# Fitting an antibody to a charged helical surface

A surface that mixes charged side chains with hydrophobic patches poses a chemical problem. A binder must cover the patches while replacing the water it strips from nearby polar groups. The target here, UPF0235 protein D5R98_06635 from Desulfonatronovibrio, offered such a site across its helices and adjoining strands and loops.

Target sequence: MDFLEKIDDSTWRVRILVQPGAKNSEIQGIQENRLKVRIQARPVEGKANKDLCSFLAQAIGIRKSQLQLEKGLTSRQKSILISGVSEDLRKIFIKKYNHFN

Starting antibody Fv: VH: EVQLQESGPSLVKPSQTLSLTCSVTGDSGTLTLQSWIRKFPGNKLEYMGYIYLDGDTHYHPSLKSRISITRDTSKNQHYLQLSSVTTEDTATYYCANNHLQYWGEGTLVTVSA VL: DIVLTQSPATLSVTPGDSVSLSCRASQSVKYFLHWYQQKSHESPRLLIKYAKTRVSGIPSRFSGSGSGTDFTLSINSVETEDFGMYFCQQTYTDTPTFGGGTKLEIK

A model of the two together, with the target as the first chain:
Amino acid sequence: MDFLEKIDDSTWRVRILVQPGAKNSEIQGIQENRLKVRIQARPVEGKANKDLCSFLAQAIGIRKSQLQLEKGLTSRQKSILISGVSEDLRKIFIKKYNHFN
Amino acid sequence: EVQLQESGPSLVKPSQTLSLTCSVTGDSGTLTLQSWIRKFPGNKLEYMGYIYLDGDTHYHPSLKSRISITRDTSKNQHYLQLSSVTTEDTATYYCANNHLQYWGEGTLVTVSA
Amino acid sequence: DIVLTQSPATLSVTPGDSVSLSCRASQSVKYFLHWYQQKSHESPRLLIKYAKTRVSGIPSRFSGSGSGTDFTLSINSVETEDFGMYFCQQTYTDTPTFGGGTKLEIK
């Protein structure tokens, strides 16, 4: 559960471990309190970050505008703010992705 | 498992409003986006629109003036309304979840006088 | 709208043949391209998501490749249960679109 942090009633922070340049994009689960995400985008600054946000939004089923990269612009360890989330969305996220607890 | 089932009339007259219901049963706790798709005679598929968990919608631009997708979370249902139908709206209508992994069985709606 | 052009429109094969189905996008959709199978009187079934990721439960004879504008669904050693329609779909834009389909039929 440490990969998600409550900021306020509608905003959460997700901690991410990114593997750029992968053959396919996928959410692999939780590792060391981070959501592990492979993305196909090459490790060119900016492209990997945009690809990560687009992929996550679709995989989770939320709008891309609800994601904002907060920390880790050049790091594989990233923090993303998720806005407009309800408790229902948080429960869905945990249920769907908590494979390595 | 998630199960989706469309219901509504199979015959609608031109100029009327087509109204369909999608009922979702089973483990719906992972659904965040609900969609309507239709298949025309001749096997052409059209993604009509979708509704997010928070109630926000997106519609195909060609349908935007005629379409409404709404939901009732207490009943695990979402709804399609398509106004001012013509014979060109004759199609099989499907509801589906996010990533279109689960589809309803589809319901044929014929628009004719 | 992003137009997805599938070719060929019809592909006639004998069970055991290996085939490739093409989907070409009018502009880049990166890897946000998905493949569906629809048999007669059934709902579509998702086979491949994000160009290359096979959905759980889909036989390993199905595989996807490509990125950008050119995508391929490959079926290695077609089985009799594989005949039907195949559609590609992009989700790169807010308005997803489908290709026109390829009919896989017995020769």

All structures and binding changes were predicted by computer, and none was measured. Numbering runs sequentially along each chain. Binder residues are labelled heavy or light, and the others belong to the target. Each mutant was compared with the template, the best design up to that point.

## 1. Light position 32

Changing light F to L at position 32 made for a worse predicted binder. The ring had rested against S54, F55 and Q58 on a target helix. With leucine, the antibody docked differently and the residue only grazed Q66. A broad aromatic face probably suited that helix better than a smaller, branched chain.

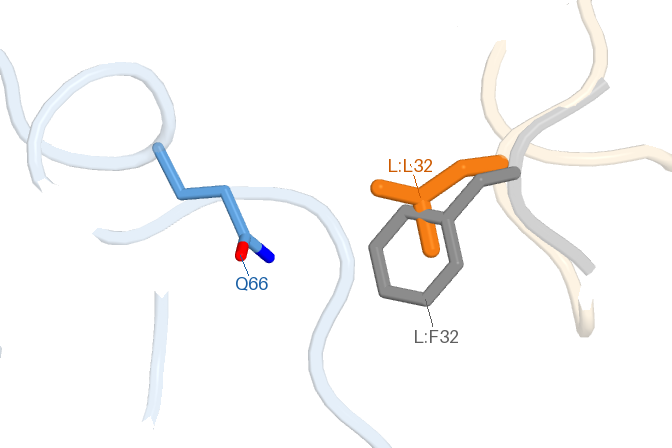
Light F to L at position 32 near Q66, with the old binder overlaid on the new pose, the old side chain gray, the new one orange and target residues blue. In every panel, a dashed line is a polar contact in that particular model; the description keeps to bonds found in a majority of the models.

## 2. Heavy positions 52 and 56

The modeled complex suggested that heavy Y to H at position 52, with heavy D to L at position 56, loosened binding. The tyrosine had covered G61, I62 and R63, whereas histidine touched I62 and hydrogen-bonded to the G61 backbone. Leucine still met R63 but could not form the aspartate's salt bridge. Either change could have been responsible.

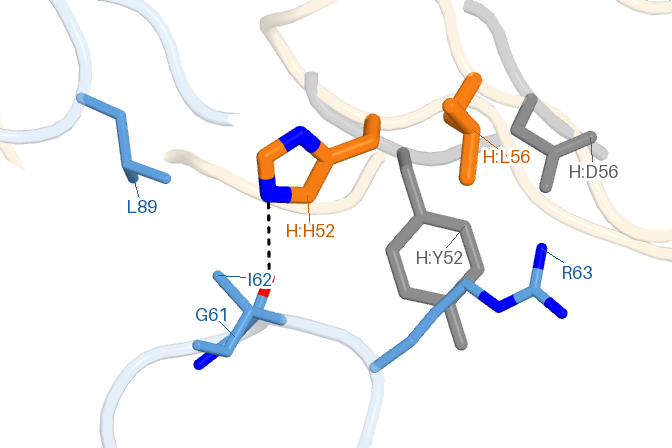
Heavy Y to H at position 52 and D to L at position 56, with G61, I62, R63 and L89.

## 3. Heavy position 56

As a result of heavy D to S at position 56, predicted affinity was lost. Serine hydrogen-bonded to R63 in place of the salt bridge, and the bridge from heavy D54 to the same arginine also disappeared. New contacts from heavy L53 did not compensate, suggesting that R63 was best met with negative charge.

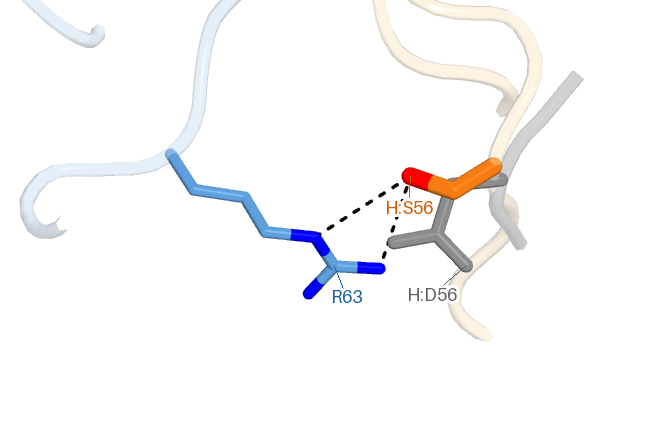
Heavy D to S at position 56, beside R63.

## 4. Light positions 30 and 52

When the binder took on light K to R at position 30 and light K to S at position 52, predicted binding improved. The lysine at 30 had lacked a steady partner, but arginine formed salt bridges with E45 and D51 and lay along K47. Its wide guanidinium group is well shaped for bridging carboxylates.

Serine kept the hydrogen bond to the K23 backbone and added bonds to N24 and Q40. Neither change was tested alone, and both entered the template.

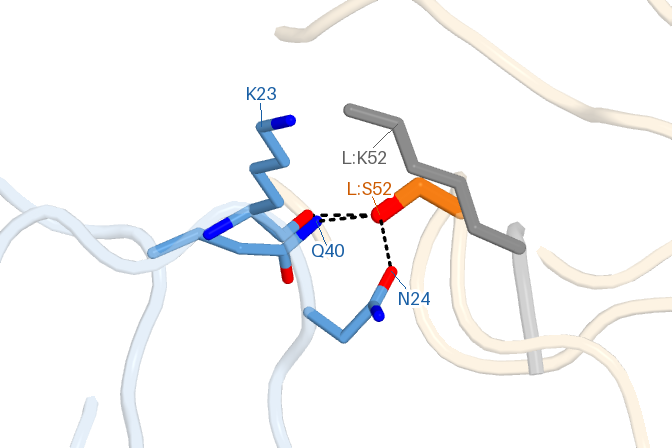
Light K to S at position 52, with K23, N24 and Q40.

## 5. Light positions 52 and 91

Light S to Q at position 52, with light T to Q at position 91, made for a far worse predicted binder. The antibody settled into another pose, leaving light Q52 without a steady partner. Position 91 gave up its hydrogen bonds to Q58 and bonded through its backbone to R63. Both residues remained polar, so their added length may have been the difficulty.

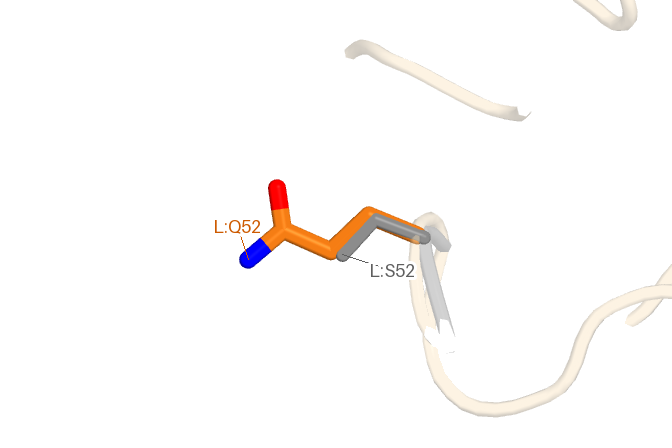
Light S to Q at position 52, with the old binder overlaid on the new pose and no target residue near enough to draw.

## 6. Heavy position 52

The modeled complex suggested that heavy Y to F at position 52 weakened binding. The pose shifted, taking the ring from G61, I62 and R63 to C53 and K64. Only a hydroxyl had been removed, and it had shown no hydrogen bond to the target, so the contacts left this sensitivity unexplained.

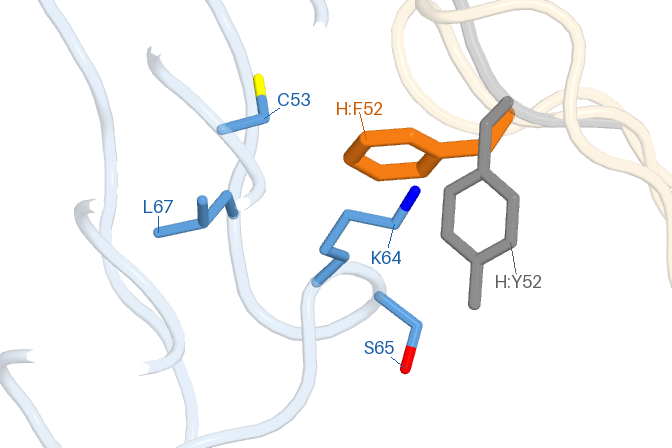
Heavy Y to F at position 52 near C53, K64, S65 and L67, with the old binder overlaid on the new pose.

## 7. Heavy position 53 and light position 30

With heavy L to N at position 53 and light R to W at position 30, much predicted affinity was lost. No reliable docking emerged. The leucine had nestled against D88, L89 and I92, a largely hydrophobic spot that a polar amide would probably suit poorly. Tryptophan, meanwhile, had no charge to offer E45 and D51. The two effects could not be separated.

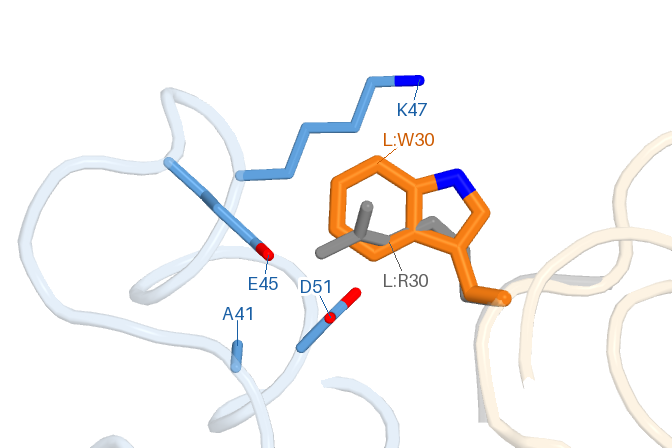
Light R to W at position 30, overlaid on the template's pose, with A41, E45, K47 and D51.

## 8. Heavy position 53

Giving the binder heavy L to R at position 53 brought a large loss of predicted binding. Again the complex could not be placed with confidence, this time after a single change. Arginine might in principle have paired with D88, but keeping a nonpolar side chain against L89 and I92 appeared to matter more.

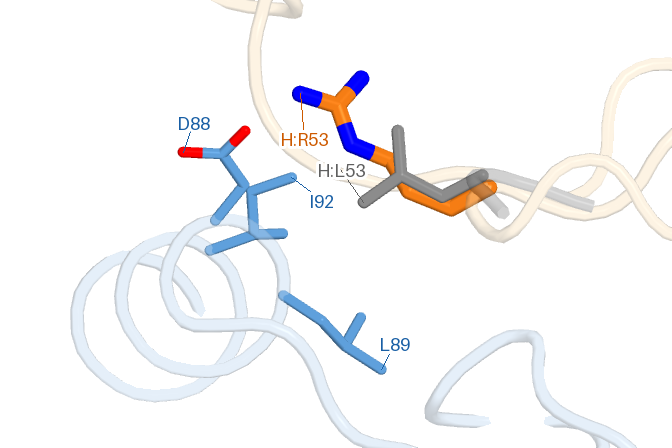
Heavy L to R at position 53, overlaid on the template's pose, with D88, L89 and I92.

## 9. Heavy position 30

Heavy T to L at position 30 made for a better predicted binder. Threonine had touched K95, and leucine reached I92 as well. The hydrocarbon stem of a lysine can serve as nonpolar surface, so leucine plausibly extended the hydrophobic contact along this helix. The change joined the template.

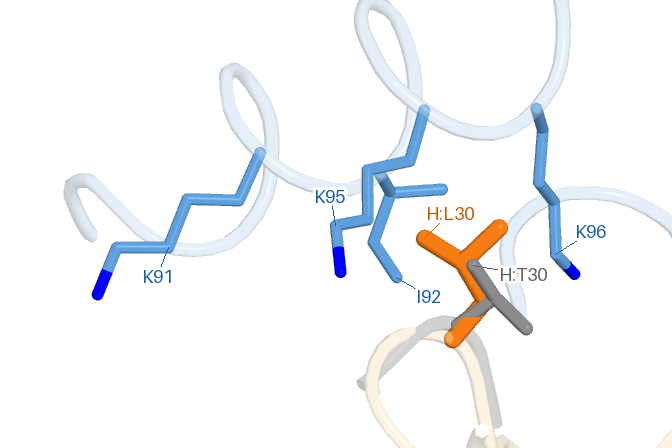
Heavy T to L at position 30, with K91, I92, K95 and K96.

## 10. Heavy position 30 and light position 52

The modeled complex suggested that heavy L to F at position 30, with light S to L at position 52, loosened binding. Phenylalanine kept the contact with I92 but lost K95. Leucine only brushed K23, N24 and Q40, where serine had made hydrogen bonds. A greasy side chain may have suited that polar corner badly, though its effect was not isolated.

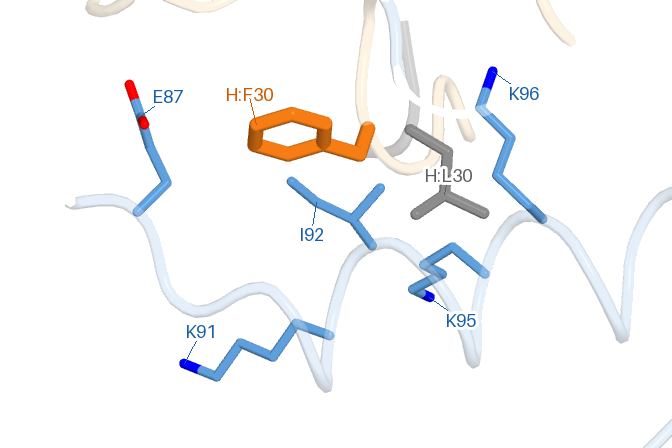
Heavy L to F at position 30, with E87, K91, I92, K95 and K96.

## 11. Heavy position 99 and light position 31

As a result of heavy H to Q at position 99 and light Y to F at position 31, predicted affinity was gained. Glutamine stayed against Q58 without the histidine's hydrogen bond to its backbone, while neighboring heavy N98 gained a bond to the A59 backbone.

The tyrosine had lain on Q40 and A41, whereas phenylalanine fitted among S25, I39, Q40 and D51. Shedding the hydroxyl may have let the ring settle more snugly, although the credit belonged to the pair. Both changes entered the template, in which heavy L30 no longer held a steady contact.

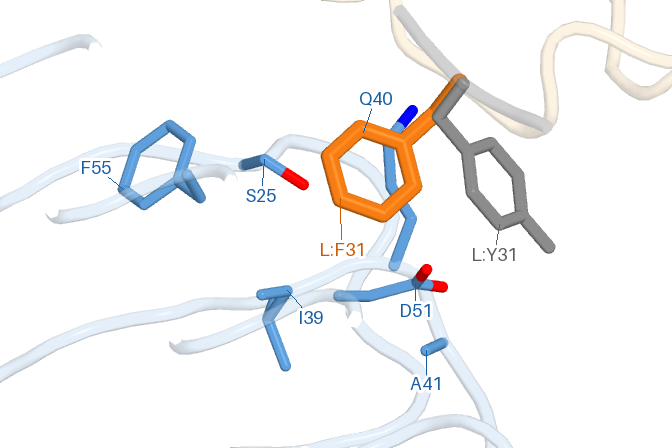
Light Y to F at position 31, with S25, I39, Q40, A41, D51 and F55.

## 12. Heavy position 30 and light position 52

When the binder took on heavy L to F at position 30 and light S to G at position 52, predicted binding stayed about the same. Neither residue at heavy 30 engaged the target steadily. Glycine gave up the serine's hydrogen bonds and only skimmed N24, so those bonds seemed dispensable here. This hinted that the earlier leucine at light 52 had been a poor fit, beyond simply lacking them. The template was kept.

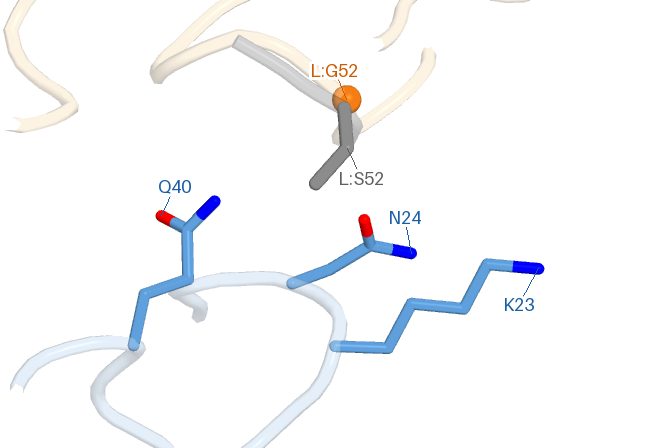
Light S to G at position 52, with K23, N24 and Q40.

## 13. Heavy position 30 and light position 92

Heavy L to V at position 30, with light Y to I at position 92, made for a far worse predicted binder. Neither original residue had a steady target contact, yet the pose changed. Valine landed on L69 and L73, and the isoleucine backbone bonded to R63. The old contacts did not explain this, though both new residues branch near the backbone and might have reshaped their loops.

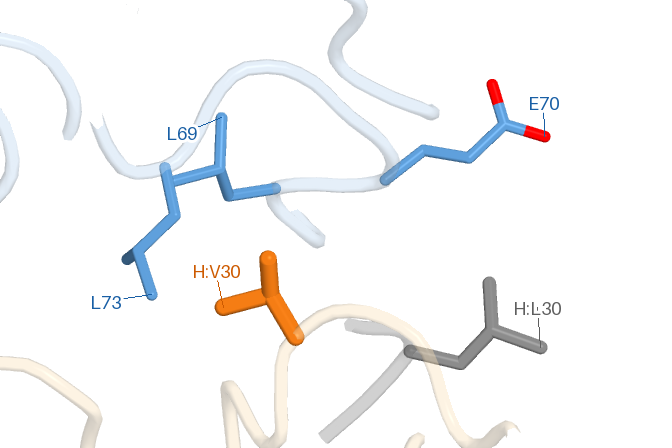
Heavy L to V at position 30 near L69, E70 and L73, with the old binder overlaid on the new pose.

## 14. Heavy positions 54 and 98

The modeled complex suggested that heavy D to E at position 54, with heavy N to D at position 98, greatly weakened binding. In the altered pose, glutamate paired with K64 instead of R63 and touched K50, while heavy D98 found no steady partner. The asparagine had hydrogen-bonded to the backbone of Q58 and A59. Aspartate cannot donate to backbone carbonyls as an amide can, which offered one explanation, and the glutamate's extra length offered another.

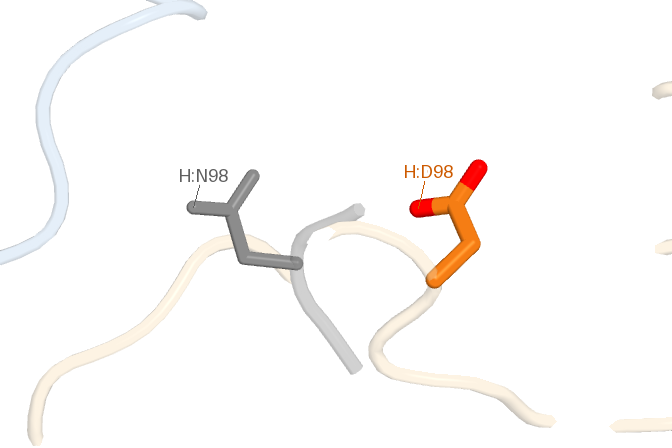
Heavy N to D at position 98, with the old binder overlaid on the new pose and no target residue near enough to draw.

## 15. Light positions 31 and 91

With light F to S at position 31 and light T to Q at position 91, predicted affinity was lost. Serine hydrogen-bonded to Q40 but abandoned the ring's contacts with S25, I39 and D51. Glutamine kept its backbone bond to Q58 but lost the threonine's side-chain bond. Either loss could have contributed, and the template stood.

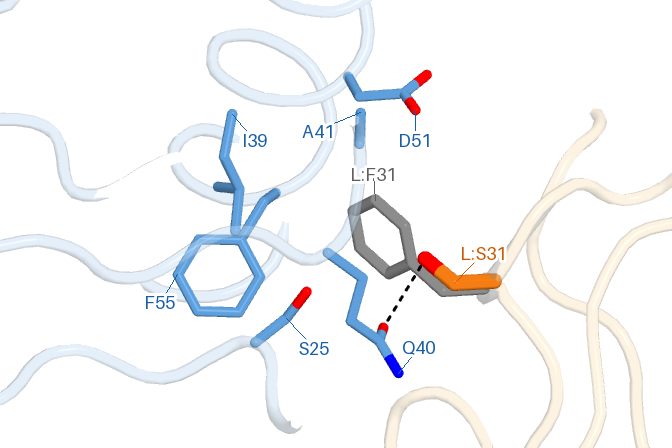
Light F to S at position 31, with S25, I39, Q40, A41, D51 and F55.

## The resulting design

The best design was mutant 11, predicted to bind far better than the start and through a confidently modeled interface. It carried heavy T to L at position 30 and H to Q at position 99, plus light K to R at position 30, Y to F at position 31 and K to S at position 52.

Final sequence: VH: EVQLQESGPSLVKPSQTLSLTCSVTGDSGLLTLQSWIRKFPGNKLEYMGYIYLDGDTHYHPSLKSRISITRDTSKNQHYLQLSSVTTEDTATYYCANNQLQYWGEGTLVTVSA VL: DIVLTQSPATLSVTPGDSVSLSCRASQSVRFFLHWYQQKSHESPRLLIKYASTRVSGIPSRFSGSGSGTDFTLSINSVETEDFGMYFCQQTYTDTPTFGGGTKLEIK

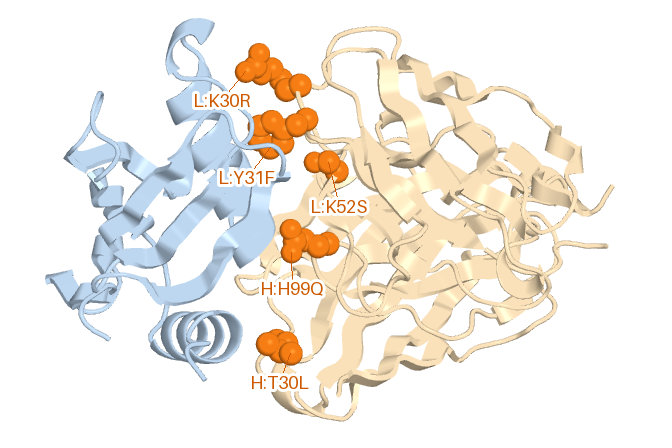
The whole final complex, with the target pale blue, the binder pale orange and side chains that differ from the start as orange spheres.

## What this target wants

The predictions favored matched charges at the ends of the site, with heavy D54 and D56 at R63, and light R30 at E45 and D51. They favored rings at light F32 against the F55 helix, light F31 beside I39, and heavy Y52 over G61 to R63, where tyrosine outdid phenylalanine. Heavy 53 needed a nonpolar side chain such as leucine near L89.

Around Q58, the preferred design kept short, neutral hydrogen-bonding residues at heavy N98 and light T91, and light 52 did best when small, although this evidence came from paired changes. Leucine helped at heavy 30, but its contact did not persist.

The clearest things to avoid were shrinking light F32, neutralizing heavy D56 and putting positive charge at heavy 53. Even conservative-looking changes could move the whole predicted pose.